Substitutions in an antibody Fv directed at a HicB family antitoxin

A tyrosine, with its broad ring and single hydroxyl, stands on a strand of the site studied here, near an isoleucine and a largely nonpolar loop. The target was a type II toxin-antitoxin system HicB family antitoxin from Paraburkholderia, possibly one domain of it. Every structure and binding outcome below came from computation, and none from measurement.

Target sequence: MLINGHDAVVEFDPVTGIYHGEFTGLGNRVYFYGADEEQMVAEGRRALAMFLHQGECRGIDTKDSE

Starting Fv: VH: EVQLQQSGPELEKPGASVKISCMASGYTDAVEVMNWVKQSNGKSLEWIGNIVVILDYVRYNQKFKDKATLTVDKSSSTAYMQLKSLTSEDSAVYYCARLLLDFRTDSLDIYWGQGTSVTVSS VL: DIVMTQSPATLSVTPGDRVSLSCRASQSVGSYLHWYQQKSHESPRLLIKYATQSVIPSRFSGSGSGSDFTLSINSVEPEDVGVYYCQNVLSNPFTFGSGTKLEIK

Co-folded model of the target and the binder:
Amino acid sequence: MLINGHDAVVEFDPVTGIYHGEFTGLGNRVYFYGADEEQMVAEGRRALAMFLHQGECRGIDTKDSE
Amino acid sequence: EVQLQQSGPELEKPGASVKISCMASGYTDAVEVMNWVKQSNGKSLEWIGNIVVILDYVRYNQKFKDKATLTVDKSSSTAYMQLKSLTSEDSAVYYCARLLLDFRTDSLDIYWGQGTSVTVSS
Amino acid sequence: DIVMTQSPATLSVTPGDRVSLSCRASQSVGSYLHWYQQKSHESPRLLIKYATQSVIPSRFSGSGSGSDFTLSINSVEPEDVGVYYCQNVLSNPFTFGSGTKLEIK
């Protein structure tokens, strides 16, 4: 599915009762969750916006280990 | 290491309320779901409901919808179940069961608390 | 509600026996079924997740999908005494079976 022009894989999990999603074109680093389809899409937009803002800042210039 | 610690035994009168706590320890990146289960007379298990911690999303077994209230305090990593309007049918052992699901690895773990005995006097 | 029917209710065995415990769902649950062991005076513990996935490599294995499931113990040991439960985890309410009690003769 598309969220703000980016492809995401979204699946429902019966065990937790929630949706989980991941943007496929962003290096498997943008995940989001929601209890219903509306919340899931809203959380996807928020997660994408945060990732794109961080990408603009190129905020990984000193971080390598955790 | 112990991941779940439940509050101690409760003895109550009919009509009272009780609030059982379940404190989780151990950090996780996984999606955490706290389940609550009733065991009557050491035999059948009944699923009461659960709460998805990151979403504050609660699901109830309809049988328990008007009996139990599930909440979580994220700052203390403690889940709560309140039982109201107690009757002798509420006398049981109550378990919390912490489900940890990591969607990145498709791993699932379930850890159970030690149980909390609730006795309602007749 | 999906009814989970376990049989037999009680199974008396000799150490070393191979045993099978049955769990049947009134509606298909696909692979969304867990097995638990509860020893006397203990909390349940997860043995098998998603019908067939053993939590710890052990004598316990799970098989089946849809509505018919089996928990197998290939060589029973005295510490296996307890009650075994299956649970529907596909749909609310996540119902348990009534359990199979395993005891040593």

Numbering runs sequentially along each chain, not by an antibody scheme. At the start, heavy CDR-H1, H2 and H3 met the target's strand residues I18, H20, Y31 and Y33. The target's P14-V15-T16 loop lay against both chains, with heavy R59 hydrogen-bonded to its backbone. Each step altered the parent sequence, meaning the best design up to that point, and was compared with it.

Step 1. Light F94T replaced a CDR-L3 phenylalanine that only grazed target P14 and V15. Predicted binding improved, and the substitution was carried forward. Threonine made no steady contact with the target, and heavy R59 lost its hydrogen bond to the backbone of target P14. The ring was evidently dispensable, but the contacts did not explain the gain.

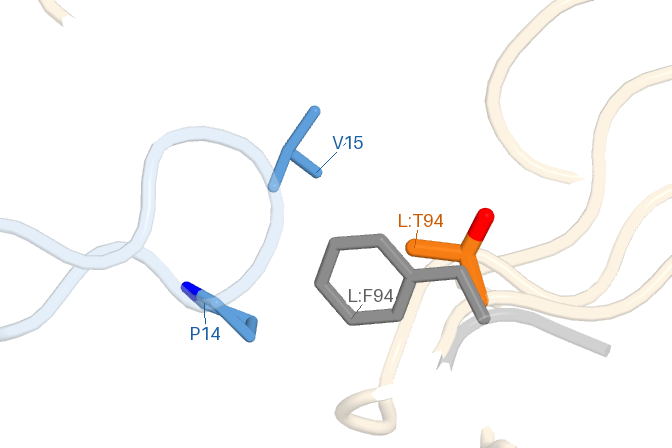
Light F94T beside target P14 and V15, with the old side chain gray, the new one orange and target residues blue. Here and below, any dashes link polar atoms that lie close in one sampled model; the description keeps to bonds found in a majority of the models.

Step 2. Light Y32M changed a CDR-L1 tyrosine that rested against target P14 and V15. With it installed, the Fv was predicted to be an inferior binder, and tyrosine stayed. Methionine reached P14 but not V15. A flexible, narrow chain probably covered these two nonpolar residues less well than a flat ring.

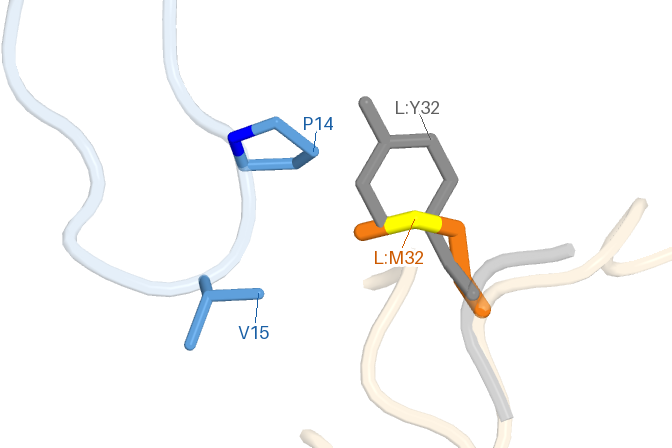
Light Y32M with target P14 and V15.

Step 3. Heavy V33P altered a CDR-H1 valine in contact with target T16. Modelled binding moved sharply downward, and the variant was dropped. Proline still touched T16, and heavy N50 gained a hydrogen bond to that residue's backbone, while heavy F103 traded target D13 for Y31. These shifts hardly accounted for the loss. Proline, which lacks an amide hydrogen and restricts the backbone, may have strained the antibody itself.

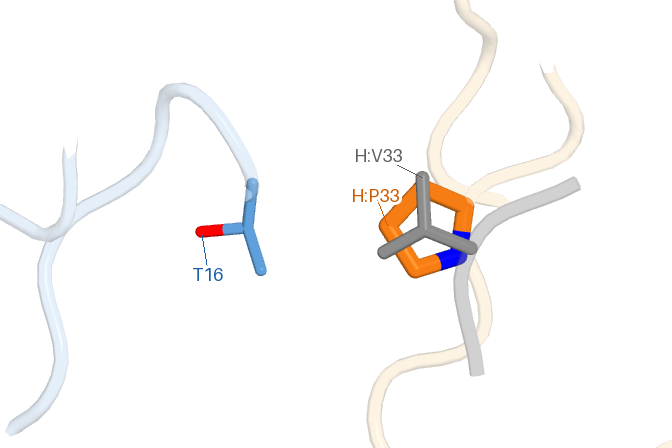
Heavy V33P with target T16.

Step 4. Light Y32N returned to the tyrosine covering target P14 and V15. The variant fell far below the parent sequence in predicted binding and was discarded. It could not be placed reliably on the target. Asparagine is short and polar, so this result and the milder loss with methionine suggested a need for a broad nonpolar face here.

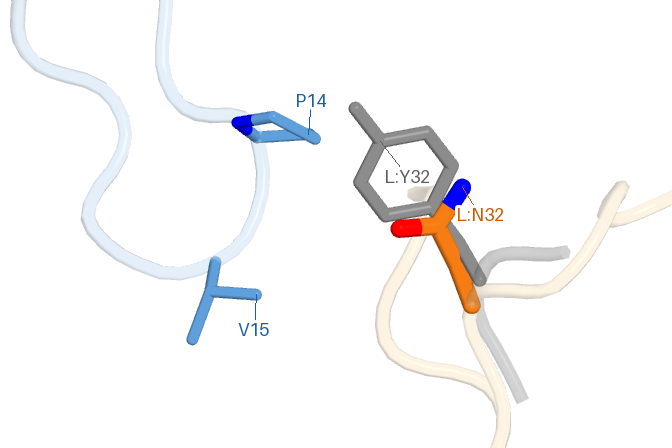
Light Y32N with target P14 and V15.

Step 5. Heavy V31Y enlarged a CDR-H1 valine that lay against target Y33. The target was expected to be bound far worse than by the parent sequence, so valine remained. No trustworthy arrangement of the complex emerged. A long ring ending in a hydroxyl may have been hard to accommodate in the space valine had filled.

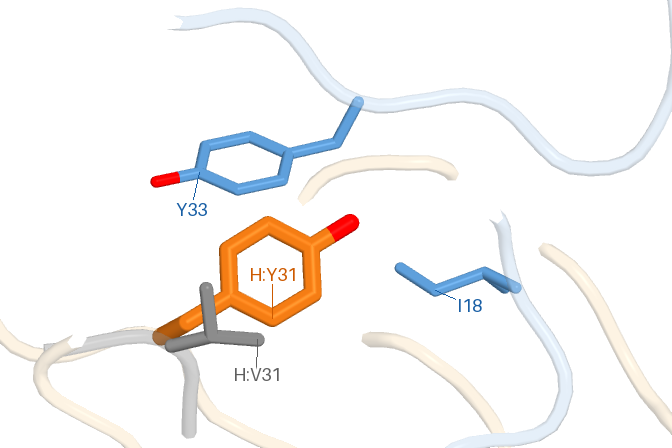
Heavy V31Y with target I18 and Y33.

Step 6. Heavy L55F replaced a CDR-H2 leucine that, in the parent sequence, touched target I18 and G34. The computed verdict was a large loss, and the substitution was set aside. Phenylalanine left I18 and lay along target Y33, G34, A35 and the helix residue Q39. Heavy V31 picked up I18 as heavy Y57 released it. The ring's wider reach did not explain the loss, though it may have fitted poorly with the rest of this particular interface.

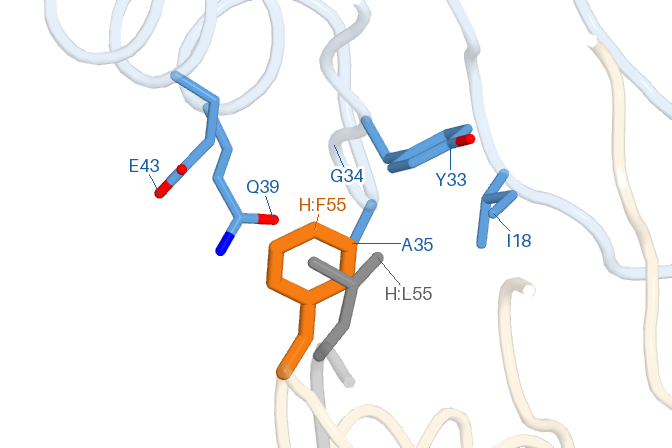
Heavy L55F with target I18, Y33, G34, A35, Q39 and E43.

Step 7. Heavy L101Y changed a CDR-H3 leucine in contact with target T16. Predicted binding held about level, and the parent sequence was retained. Tyrosine kept T16 and added target H20, while heavy L108 gained target V15. Heavy F103 gave up target D13 and H20 for Y31, and heavy R59 lost its bond to the target V15 backbone. Gains and losses plausibly cancelled.

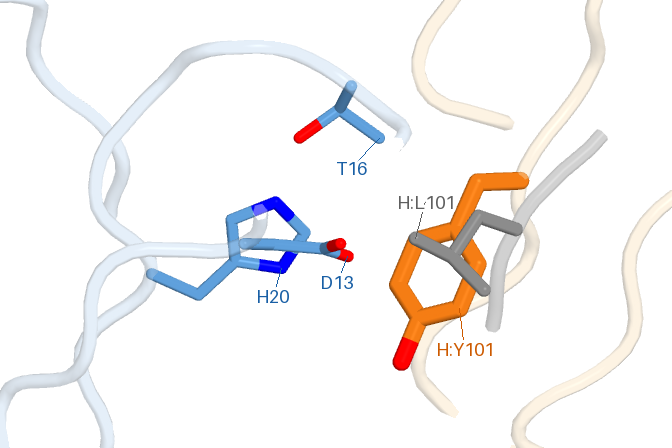
Heavy L101Y with target D13, T16 and H20.

Step 8. Heavy L55W put the largest side chain in place of the leucine against target I18 and G34. The model made this a far inferior binder, and it was not kept. No dependable bound structure was obtained. The rigid double ring was probably too bulky for this setting.

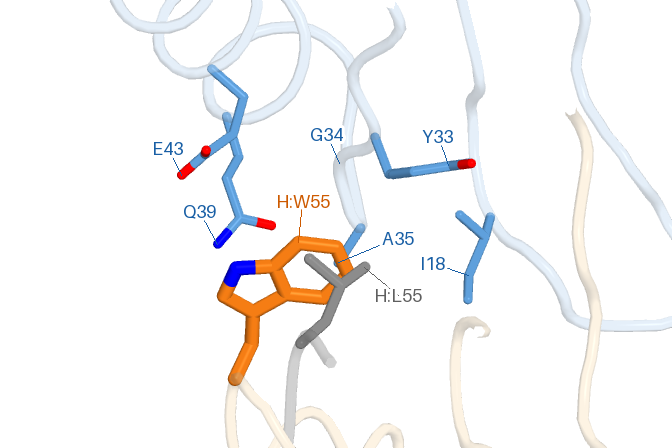
Heavy L55W with target I18, Y33, G34, A35, Q39 and E43.

Step 9. Heavy L55I/L101W changed two leucines, the first touching target I18 and G34 and the second target T16. Modelled binding moved downward, and neither substitution was adopted. Isoleucine kept its predecessor's contacts and added target Y33 and A35, while tryptophan kept T16 and added target H20. As in step 7, heavy F103 traded target D13 for Y31, and heavy R59 lost its bond to target V15. The decline could not be assigned to either substitution alone.

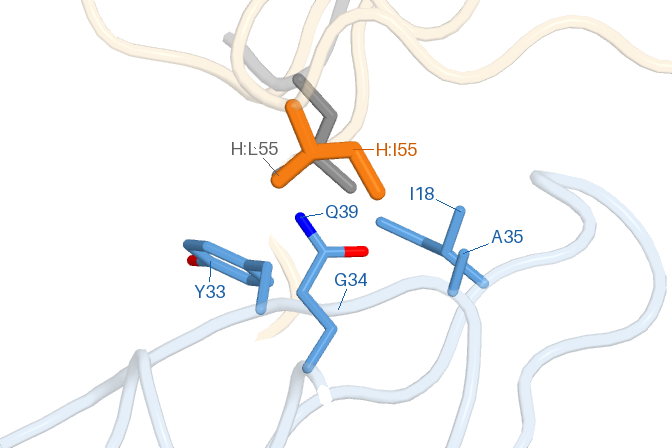
Heavy L55I with target I18, Y33, G34, A35 and Q39.

Step 10. Heavy R104I removed the charge from a CDR-H3 residue lying against target Y31. In predicted binding the variant roughly matched the parent sequence, so arginine stayed. Isoleucine made the same contact. The position seemed to contribute through nonpolar packing, which arginine's aliphatic stem can also supply, with little need for charge.

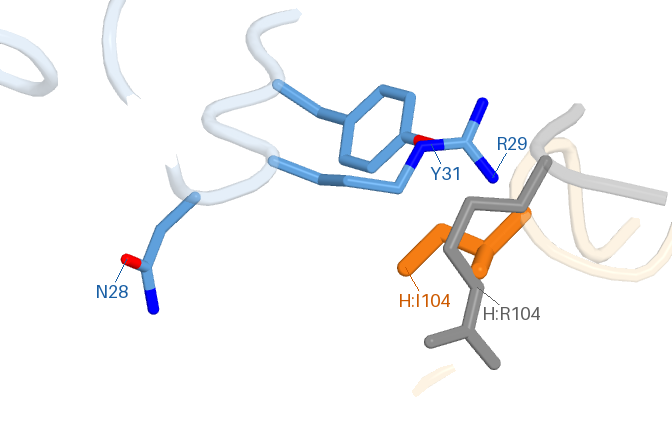
Heavy R104I with target N28, R29 and Y31.

Step 11. Heavy Y57D replaced a CDR-H2 tyrosine that spanned target I18 and A35. The target was predicted to be bound much less well, and the substitution was rejected. Aspartate touched only A35, and heavy R59 lost its bond to the target V15 backbone. Exchanging a ring for a short carboxylate probably sacrificed packing and put a charge against a nonpolar patch, not far from the acidic target D36.

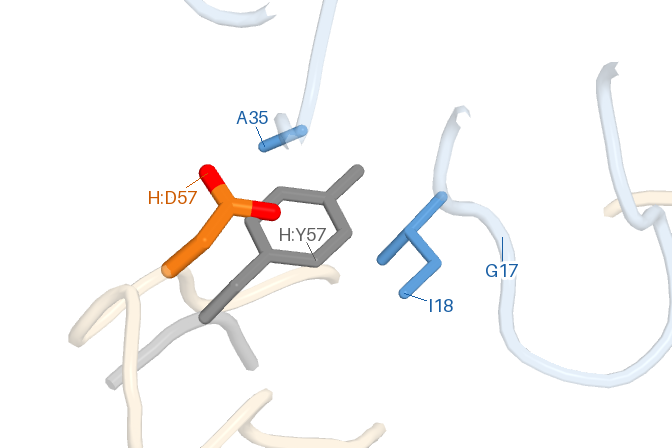
Heavy Y57D with target G17, I18 and A35.

Step 12. Heavy V31F placed a ring where valine met target Y33. The computed verdict was a loss, and valine was again retained. Phenylalanine touched both Y33 and target I18, so the added contact brought no benefit. Taken with the larger loss for tyrosine, this suggested crowding, perhaps aggravated by the hydroxyl.

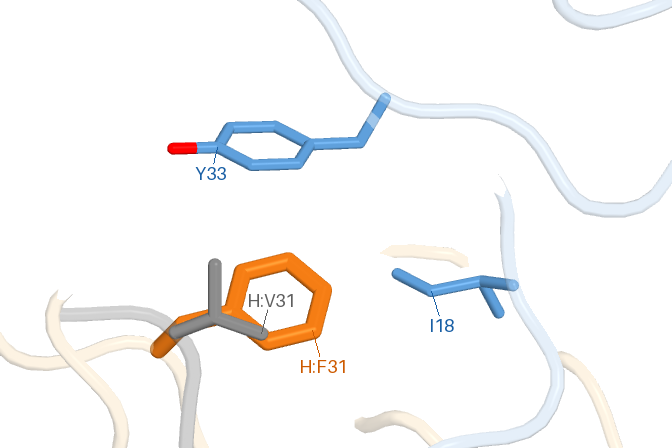
Heavy V31F with target I18 and Y33.

Step 13. Heavy L55F/F103L changed the leucine on target I18 and G34 together with a CDR-H3 phenylalanine on target D13, H20 and Y33. Predicted binding improved, and both substitutions entered the parent sequence. Heavy F55 lay along target Y33, G34, Q39 and E43, while heavy L103 met target H20, Y31 and Y33. Heavy V31 took over target I18 from heavy Y57, and heavy R59 exchanged its backbone bond to target V15 for bonds to G17 and A35. Because L55F alone had fared so badly, F103L made the difference in this background, although it was never tested by itself. With both positions touching Y33, a smaller residue on one side may have let the ring settle on the other.

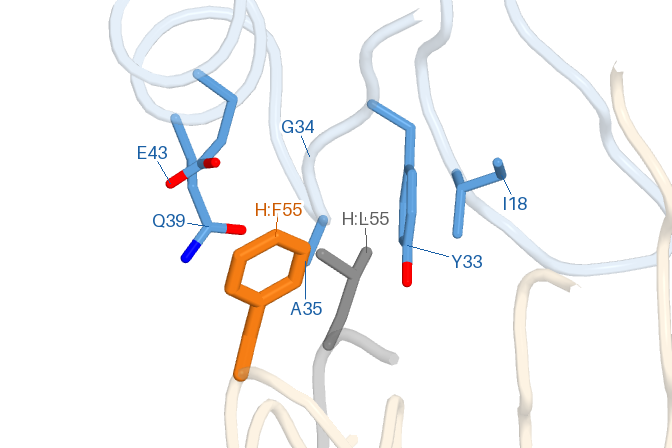
Heavy L55F with target I18, Y33, G34, A35, Q39 and E43.

Step 14. Heavy L99P altered a CDR-H3 leucine that lay against target V15 and T16. With it installed, the Fv was expected to bind far more weakly, and leucine was kept. The model found no convincing placement on the target. Proline probably both removed nonpolar reach and distorted the base of CDR-H3.

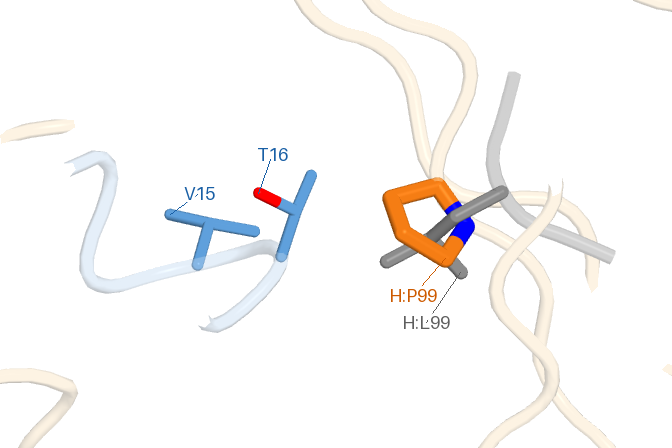
Heavy L99P with target V15 and T16.

Step 15. Heavy Y57H changed a tyrosine that by now touched only target A35. Modelled binding moved neither clearly up nor down, and tyrosine stayed. Histidine preserved the contact. A smaller, mostly uncharged ring apparently sufficed, although the aspartate of step 11 had been tested in a different parent sequence.

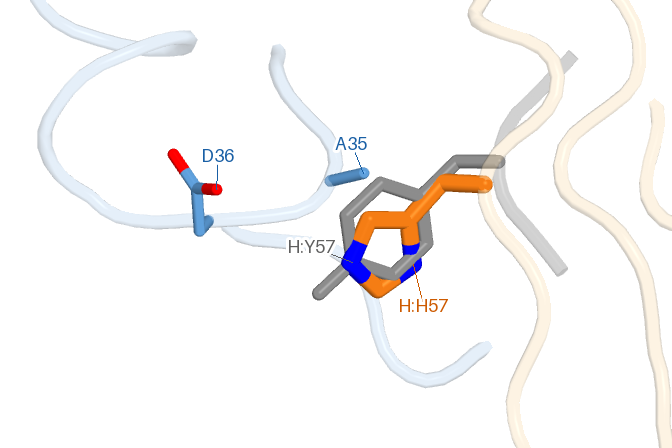
Heavy Y57H with target A35 and D36.

Step 16. Heavy V52S replaced a CDR-H2 valine seated against target I18 and A35. The variant greatly underperformed the parent sequence in predicted binding and was abandoned. Its position on the target could not be established. Small, polar serine presumably left a gap where valine's methyl groups had met two nonpolar side chains.

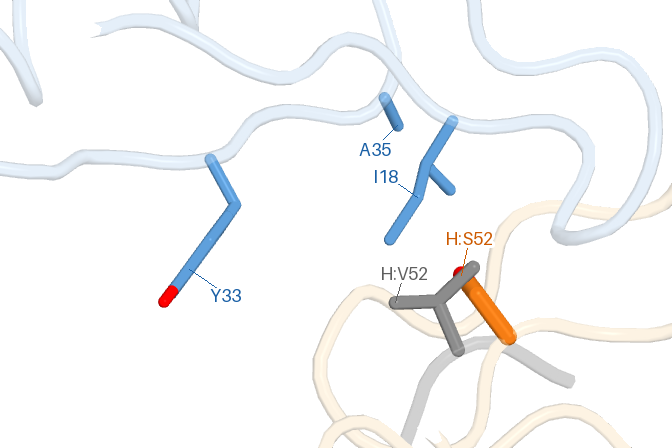
Heavy V52S with target I18, Y33 and A35.

Step 17. Heavy F55L with light L90Y changed the ring along target Y33, G34, Q39 and E43 and a CDR-L3 leucine on target P14. The target was expected to be bound less well, and both were dropped. Heavy L55 met target I18, Y33 and G34 but not the helix, while light Y90 only brushed P14. Target I18 passed from heavy V31 back to heavy Y57, and heavy R59 lost its bonds to target G17 and A35. Heavy L101 and L108 gained target H20 and V15, respectively. Either substitution, or both, could have caused the decline.

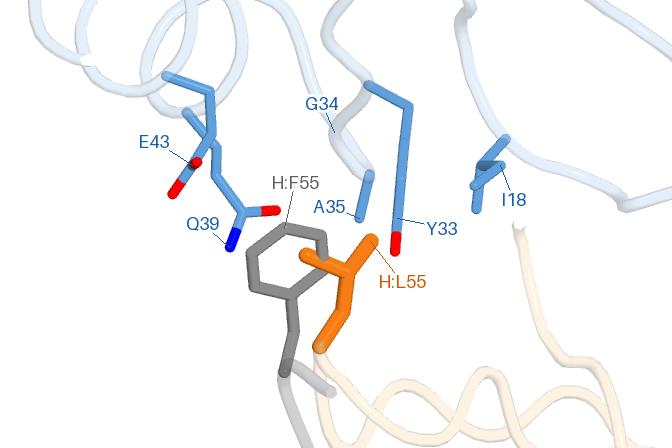
Heavy F55L with target I18, Y33, G34, A35, Q39 and E43.

Step 18. Heavy I54D introduced a carboxylate in place of a CDR-H2 isoleucine resting on target Y33. The computed verdict was a gain, and the substitution was kept. Aspartate still lay against Y33 and now hydrogen-bonded to it. Heavy L101 gained target I18, while heavy R59 lost its bond to target A35. The likeliest reason for the gain was that the tyrosine acquired a polar partner without losing its packing.

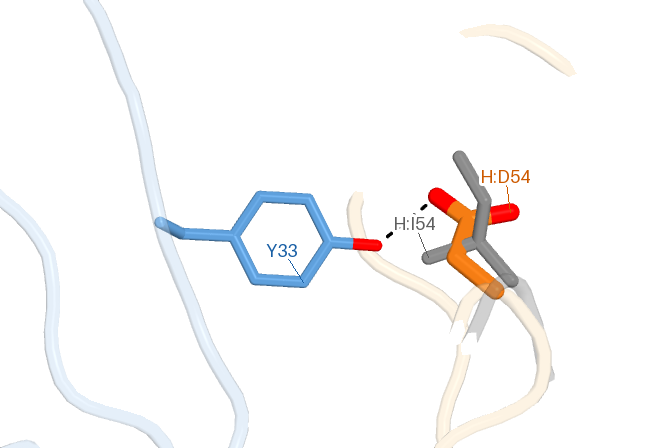
Heavy I54D with target Y33.

The best design overall carried heavy I54D/L55F/F103L and light F94T. Its modelled interface was confident, and it was predicted to bind far better than the starting Fv.

Final Fv: VH: EVQLQQSGPELEKPGASVKISCMASGYTDAVEVMNWVKQSNGKSLEWIGNIVVDFDYVRYNQKFKDKATLTVDKSSSTAYMQLKSLTSEDSAVYYCARLLLDLRTDSLDIYWGQGTSVTVSS VL: DIVMTQSPATLSVTPGDRVSLSCRASQSVGSYLHWYQQKSHESPRLLIKYATQSVIPSRFSGSGSGSDFTLSINSVEPEDVGVYYCQNVLSNPTTFGSGTKLEIK

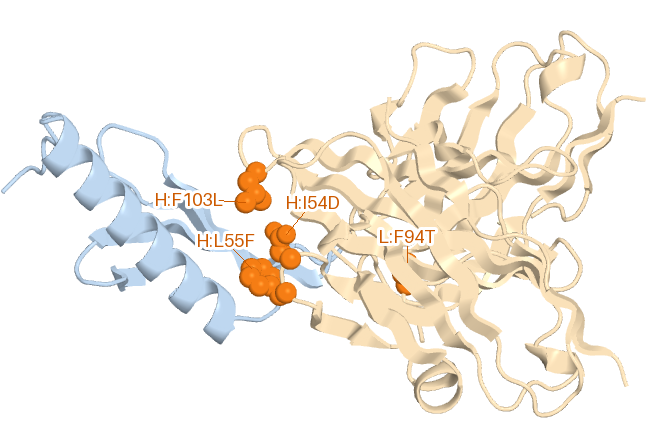
The whole final complex, with the target pale blue, the binder pale orange and side chains that differ from the start as orange spheres.

Around target Y33, the predictions favored a hydrogen-bond acceptor at heavy 54, a compact valine at heavy 31, and phenylalanine at heavy 55 provided that heavy 103 was leucine. Target I18 and A35 were best served by a nonpolar residue at heavy 52 and a ring at heavy 57. On the target's P14-V15-T16 loop, the model preferred tyrosine at light 32, valine at heavy 33 and leucine at heavy 99, and needed no ring at light 94. Heavy R59, never substituted, bonded to the backbone of target T16 and G17 in the final design. Heavy 101 tolerated tyrosine, and heavy 104 isoleucine.

The predictions disfavored proline at heavy 33 or 99, rings at heavy 31, tryptophan at heavy 55, and short polar or charged residues at light 32, heavy 52 and heavy 57. Heavy D106 remained close to the like charge of target E11, a possible liability that went untested. Overall, the models favored closely fitted nonpolar side chains and a polar partner for the target's Y33 over added bulk.